The binder covered a largely helical surface of a DinB family protein from Paenibacillus, where a cluster of histidines lay near a hydrophobic patch and a loop carrying a tryptophan. All structures and outcomes here were computed, so they describe how good an interface looked in prediction, with no experiment behind them.

Target sequence: MSGQNSSLKDYFSRLFRHASWADDKIVATLRQADRIPEKPLTLLGHLLNAEKIWLMRINRLDTKGMAPWSPQSLEECAALAKENAAGYGELLNRLDDSGLNVEVAYRNSTGTAFNTTVSDILTHVALHGSYHRGQISSYLRMEGLEPVNTDFIIFVRDKDV

Starting minibinder, 83 residues: SNEESHEGLKQLAQKIKNLIPEVSGSAKKALKKAYKILMKEVEKGEQIENLQEALQAVMQILISGDLDEEEMEMLMDMIFMMM

Predicted structure:
Amino acid sequence: MSGQNSSLKDYFSRLFRHASWADDKIVATLRQADRIPEKPLTLLGHLLNAEKIWLMRINRLDTKGMAPWSPQSLEECAALAKENAAGYGELLNRLDDSGLNVEVAYRNSTGTAFNTTVSDILTHVALHGSYHRGQISSYLRMEGLEPVNTDFIIFVRDKDV
Amino acid sequence: SNEESHEGLKQLAQKIKNLIPEVSGSAKKALKKAYKILMKEVEKGEQIENLQEALQAVMQILISGDLDEEEMEMLMDMIFMMM
Repeated sequence: MSGQNSSLKDYFSRLFRHASWADDKIVATLRQADRIPEKPLTLLGHLLNAEKIWLMRINRLDTKGMAPWSPQSLEECAALAKENAAGYGELLNRLDDSGLNVEVAYRNSTGTAFNTTVSDILTHVALHGSYHRGQISSYLRMEGLEPVNTDFIIFVRDKDV
Repeated sequence: SNEESHEGLKQLAQKIKNLIPEVSGSAKKALKKAYKILMKEVEKGEQIENLQEALQAVMQILISGDLDEEEMEMLMDMIFMMM
């Protein structure tokens, strides 16, 4: 069997293990706050909602009624982070080399139709998550809380993950 | 500063105004309601005193609408920059 795309699948698996690790760090930091800051929590809920919506699109499930900016409590975020990590892990375990090139047909919330490859969706989800985690770190700093470092290279260097 | 906040509010209001004709249904309703709230604050000029309350109200209205994901990312970024 071909192994040409097995290293790309393994690369995506590592990106999503980073996402799970990063989300867990943010949840832990927010739990320790005397008062959970509103902006970091809103942004965490958003990136997790977006992860769920994109996974549902890849799995050809109906996303009608789902809003990427829906409010989430901290404990709802913690649960969603675990759910998303498991869902992307299952997806990546079952994908073969050709699965990354499959186009996913979906409609956005206003009904406009798109076709996007699985690999481009996975890339988008990873980049979008990191974009918002950068915002979260900035707002934690502004609130006088300890910022979290969720950079991919920190995850790579951590021998215990 | 009040001058930067006033300019930010005008830019947000103008962006929302431009989106209204491009959407329908719940999204259009939310954008119109948000625009009305923002314009009340914009019309105060540099005497804005309810900026944070107005932005929070606008954020909640937009979240409840059915806006396109790309428009929501842009509008929420603009709102967060002012909060």

Most of the starting contacts came from the binder's fourth helix. Its E69 formed a salt bridge with target R57, E73 hydrogen-bonded to target H46, H128 and H132, and D77 to target Y131 and Q135. Binder I63, M72 and M76 rested against target W69, and binder F80 lay among target K39, T42, L43, W69 and Y139. Each round mutated the working design, meaning the best binder so far.

## Round 1: M72->V/D77->F

M72->V/D77->F came out far behind the starting design in the prediction. In the fourth helix, binder M72 had leaned on target W69, and D77 had hydrogen-bonded to target Y131 and Q135. Valine has less reach than methionine, and phenylalanine cannot make those bonds. Either could have mattered, but the variant could not be placed reliably on the target. The starting design was kept.

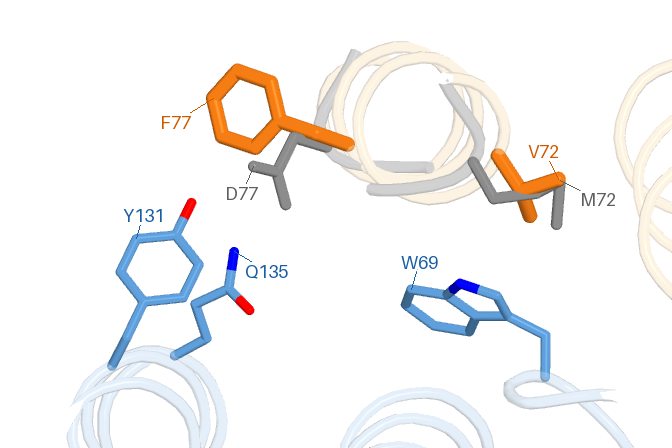
D77->F and M72->V near target W69, Y131 and Q135, with old side chains in gray, new ones in orange and target residues in blue. Throughout, dashed lines are the polar contacts of just the one model drawn; the text counts only contacts that most of the models share.

## Round 2: V23->S/M81->A

The predicted effect of V23->S/M81->A was positive, and this became the working design. Binder position 23, in a loop, had no lasting target contact with either residue, and position 81 in the fourth helix only grazed target Y139 before and after. Nearby, binder F80 gained a backbone hydrogen bond to target K39 and lost its packing against target W69. The smaller alanine may have let the helix end settle differently, though neither mutation was tested alone.

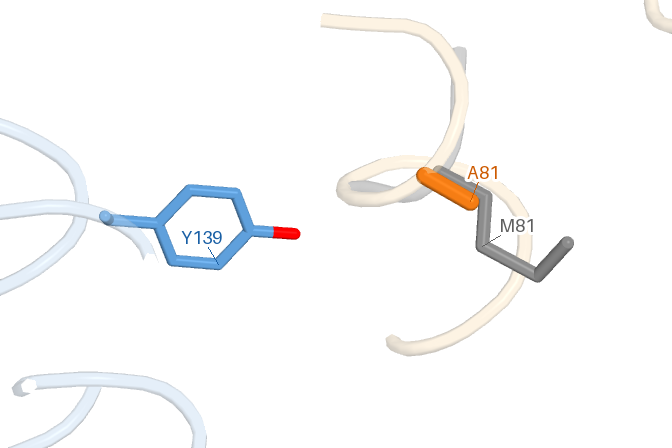
M81->A beside target Y139.

## Round 3: E73->W/M83->I

E73->W/M83->I was predicted to be severely damaging and was discarded. Binder E73 had hydrogen-bonded into the target's histidine cluster, while the terminal M83 had a backbone hydrogen bond to target K39. No dependable binding mode emerged for the variant. A bulky indole probably fitted poorly where a carboxylate had accepted hydrogen bonds, although the isoleucine may have contributed.

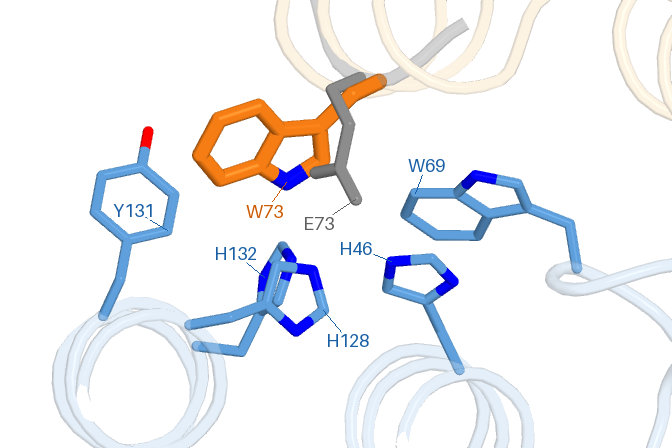
E73->W among target H46, W69, H128, Y131 and H132.

## Round 4: I63->L/E69->N

With I63->L/E69->N, the binder was predicted to bind worse, so the working design stood. Leucine in the third helix packed against target W69 as isoleucine had. Binder N69 gave up the salt bridge to target R57, instead touching target P68 and hydrogen-bonding to target W69. Those contacts may have been a poor exchange for a charge pair, but a cost from the leucine could not be excluded.

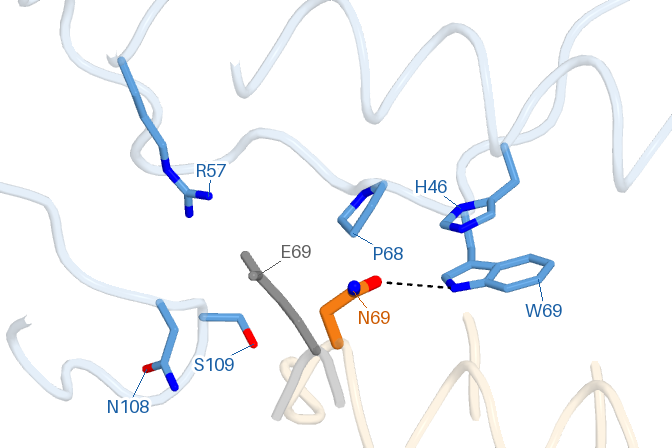
E69->N with target R57, P68, W69 and their neighbors.

## Round 5: L67->I/E69->K

L67->I/E69->K was expected to hurt badly, and neither mutation was kept. Binder L67, in the loop before the fourth helix, had made a backbone hydrogen bond to target S109, and E69 had paired with target R57. The variant's position on the target was too uncertain to assign new contacts. Repulsion between lysine and that arginine was a plausible cause, with any effect of isoleucine on the loop unresolved.

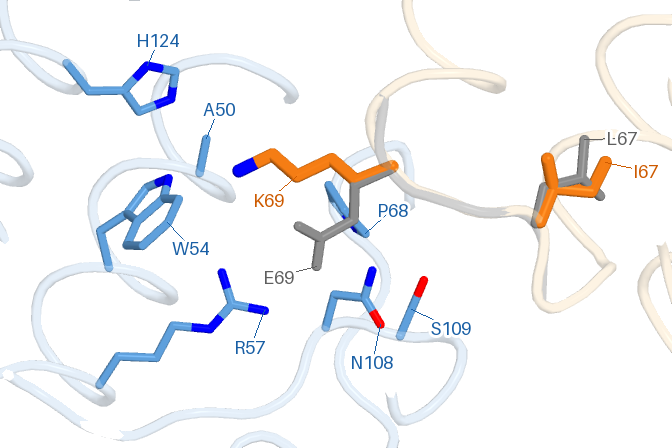
E69->K and L67->I laid onto the earlier design's pose, near target R57, P68, N108 and S109.

## Round 6: F80->V/A81->S

The prediction put F80->V/A81->S behind the working design, which stayed unchanged. At the end of the fourth helix, binder V80 held on to target K39 and Y139 but no longer reached target T42 and L43. Binder S81 added a backbone hydrogen bond to target K39, and binder M83 came to rest on target E38. Valine was perhaps too short for this patch, and the gains around it apparently did not compensate.

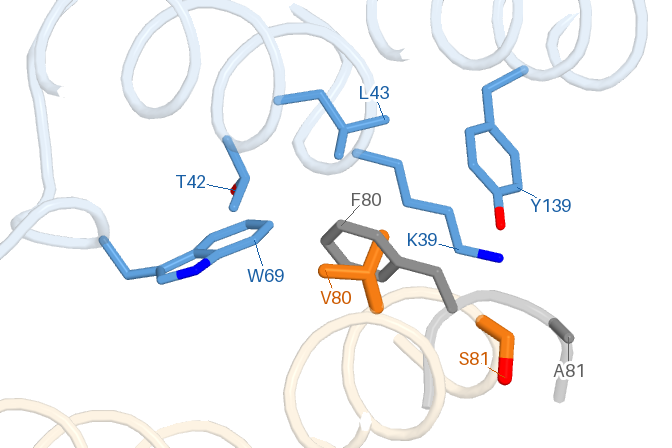
F80->V and A81->S against target K39, T42, L43, W69 and Y139.

## Round 7: I63->L/D66->L

For I63->L/D66->L the predicted effect was negative, and the pair was dropped. Binder position 63 still lay against target W69. Loop position 66 went from brushing target T110 to brushing both S109 and T110, so the contacts offered no clear explanation. I63->L had now appeared in two setbacks, each time with a partner that could have been responsible.

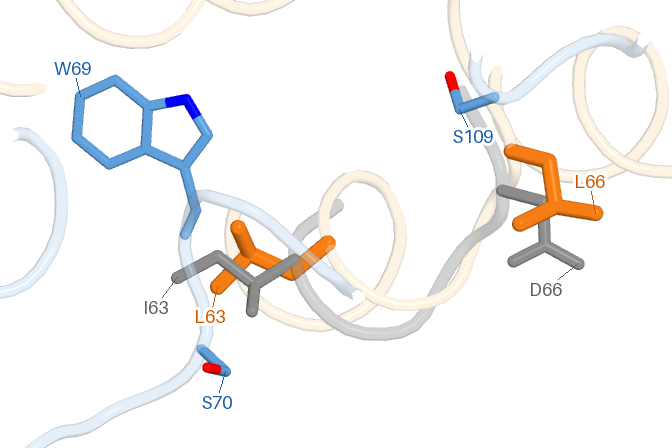
I63->L and D66->L near target W69, S70 and S109.

## Round 8: L67->H/F80->W

L67->H/F80->W was predicted to bind far worse and went no further. Binder L67 had tied the loop backbone to target S109, and F80 had nestled among target K39, T42, L43 and Y139. The variant yielded no trustworthy complex. Tryptophan may have been too large for that space, or histidine may have unsettled the loop.

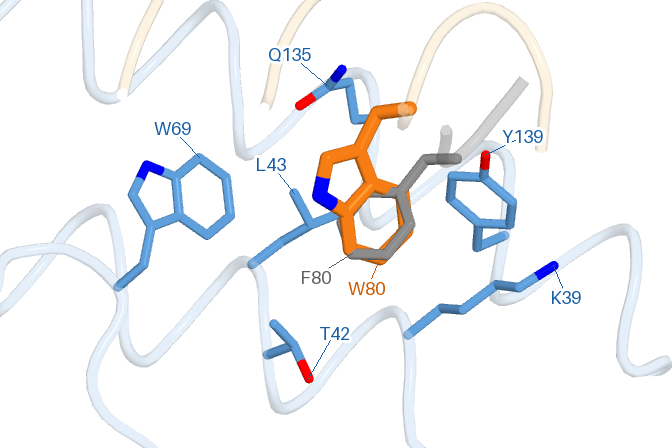
F80->W among target K39, T42, L43, W69, Q135 and Y139.

## Round 9: E69->W/M76->Q

E69->W/M76->Q had a strongly negative predicted effect, leaving the working design in place. The mutations removed the binder's charged partner for target R57 and put a polar amide where methionine had lain against target W69. With no reliable placement to inspect, the likely reading was that the fourth helix had lost electrostatic and hydrophobic support together.

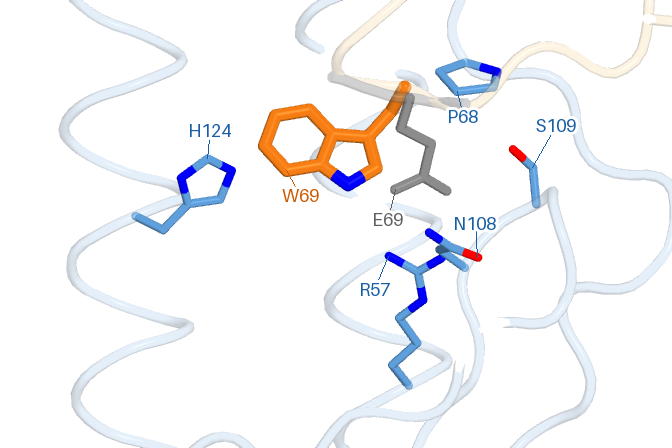
E69->W laid onto the earlier design's pose, with target R57, P68, N108, S109 and H124.

## Round 10: E73->F/F80->N

E73->F/F80->N came out far behind in the prediction and was set aside. Phenylalanine could not reproduce binder E73's hydrogen bonds to the target histidines, and asparagine offered little nonpolar surface for target L43 and Y139, where F80 had sat. Both sites seemed chemically mismatched, though the variant did not dock convincingly enough to show it.

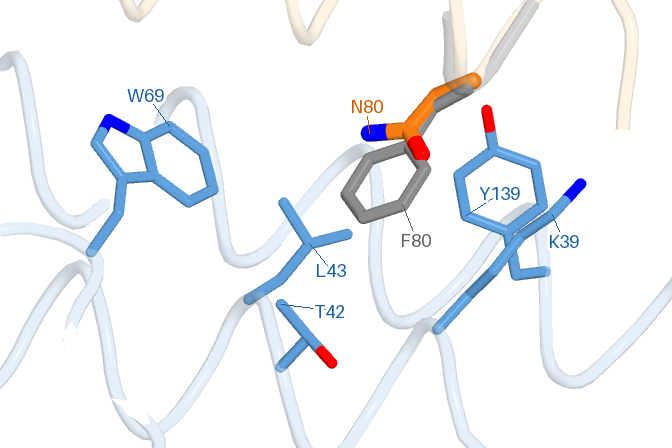
F80->N laid onto the earlier design's pose, with target K39, T42, L43, W69 and Y139.

## Round 11: H6->M/Q56->K

H6->M/Q56->K was predicted to be advantageous, and both mutations were carried forward. Binder position 6 in the first helix made no consistent target contact either way. In the third helix, Q56 had hydrogen-bonded to target E38, which K56 only skimmed. Meanwhile, target S109 gained a hydrogen bond from binder E69 and lost its backbone bond with binder L67. Lysine near a glutamate might have added some attraction, but the contacts did not clearly account for the gain.

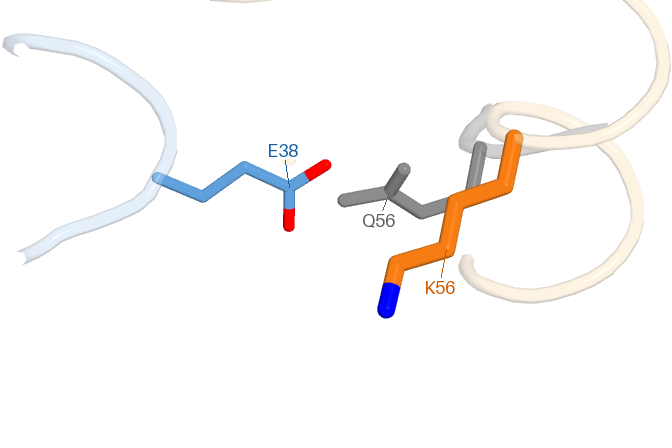
Q56->K beside target E38.

## Round 12: Q52->H/E53->A

Q52->H/E53->A was predicted to be tolerated, finishing about level, so the working design was retained. Neither of these third-helix positions engaged the target steadily before or after, which fitted the lack of effect.

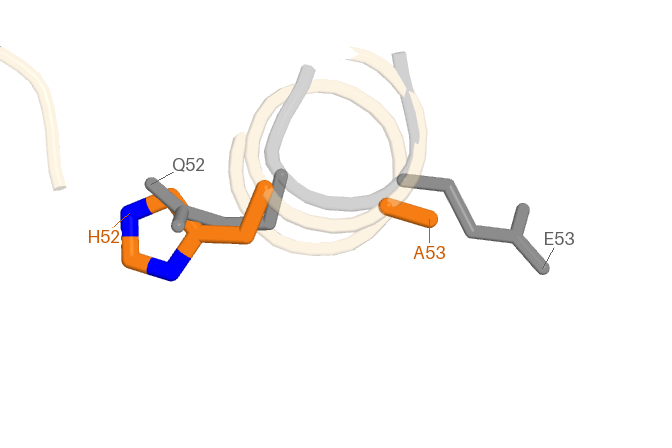
Q52->H and E53->A, with no target residue close enough to be drawn.

## Round 13: E73->N/F80->E

E73->N/F80->E was expected to hurt greatly and was not adopted. Binder E73 had bonded to target H46, H128 and H132, and F80 had covered the patch around target L43. The variant found no well-defined position. Asparagine, though polar, is shorter than glutamate and uncharged, while glutamate at position 80 would bring charge to a largely nonpolar contact. Either could explain the result.

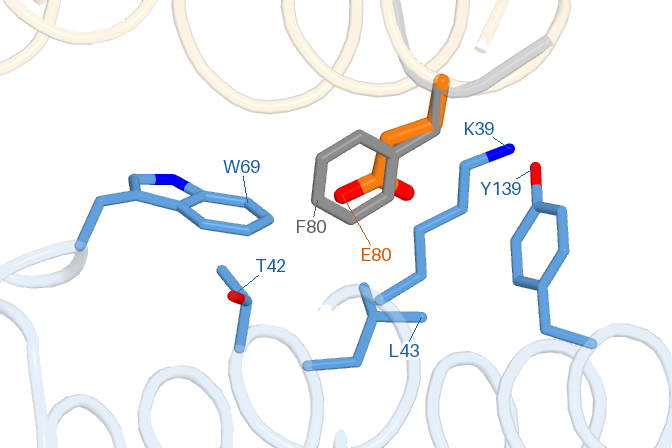
F80->E laid onto the earlier design's pose, with target K39, T42, L43, W69 and Y139.

## Round 14: L67->V/F80->L

L67->V/F80->L came out ahead in the prediction and became the working design. Binder V67 restored the backbone hydrogen bond to target S109, which L67 had by then only brushed. Binder L80 kept the backbone bond to target K39 and the packing on L43, but shed the packing on K39, T42 and Y139. Hydrogen bonds from binder E69 to target S109 and binder D77 to target Y131 also disappeared.

Unlike valine in round 6, leucine at position 80 still reached target L43, which suggested that fit mattered more than breadth of contact. The gain could equally have come from the loop.

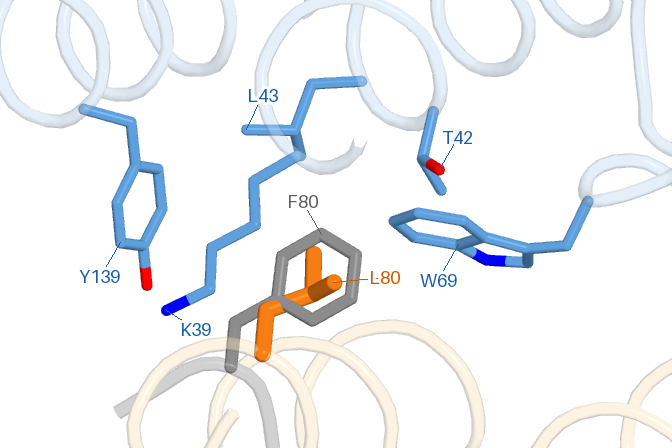
F80->L among target K39, T42, L43, W69 and Y139.

## Round 15: K56->H/M83->E

K56->H/M83->E was predicted to bind worse and was left out. Binder position 56 stayed in glancing contact with target E38, while the terminal residue went from grazing target E38 and K39 to grazing K39 alone. Elsewhere, binder E73 gained packing on target H128, D77 a hydrogen bond to target Y131, and L80 a backbone bond to target Y139, so the contacts did not explain the decline. One possibility was that both mutations made the charge near target E38 less favorable.

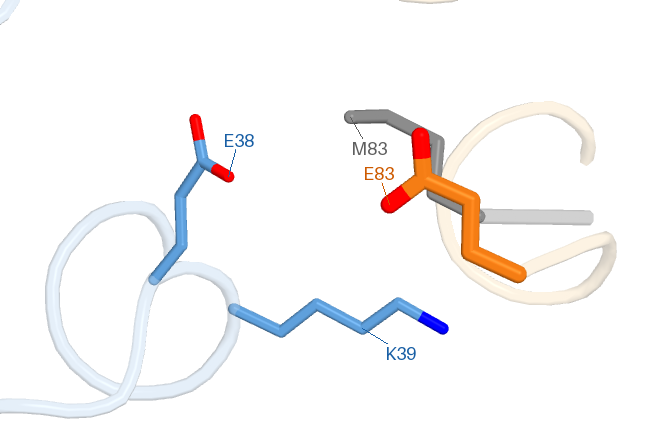
M83->E near target E38 and K39.

The best design overall was the one from round 14, which carried H6->M/V23->S/Q56->K/L67->V/F80->L/M81->A. It was predicted to bind far better than the start, with a confidently modelled interface.

Final sequence: SNEESMEGLKQLAQKIKNLIPESSGSAKKALKKAYKILMKEVEKGEQIENLQEALKAVMQILISGDVDEEEMEMLMDMILAMM

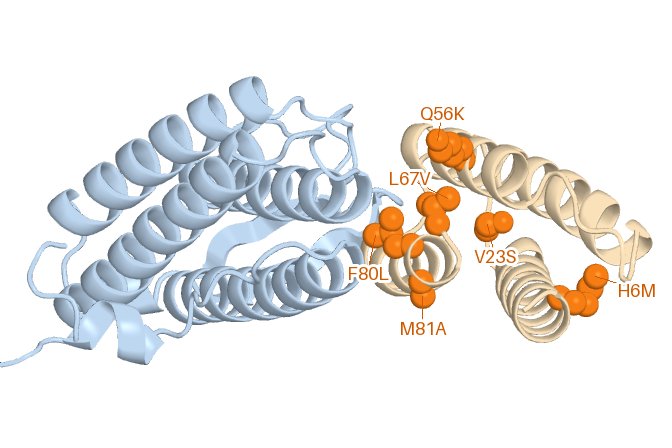
The whole final complex, with the target in pale blue, the binder in pale orange and side chains that differ from the start as orange spheres.

Against this target, the predictions favored a helix combining acidic and hydrophobic side chains. In the final model, binder E69 paired with target R57, E73 bonded to target H46, H128 and H132, and D77 to target Q135. Nonpolar binder I63, M72 and M76 gathered on target W69. At one end of the helix, binder V67, D68 and E69 held target N108 and S109. At the other, binder L80 packed on target L43, and backbone hydrogen bonds joined binder L80 and A81 to target K39 and Y139, respectively.

At binder position 80, the predictions favored leucine or phenylalanine, hydrophobic and long enough to reach target L43. They went against designs with valine, tryptophan or a polar residue there, and against every design that replaced the acid at binder position 69, 73 or 77. Since all mutations came in pairs, these preferences remained inferences, best supported at positions 69, 73 and 80, where several different replacements were tried.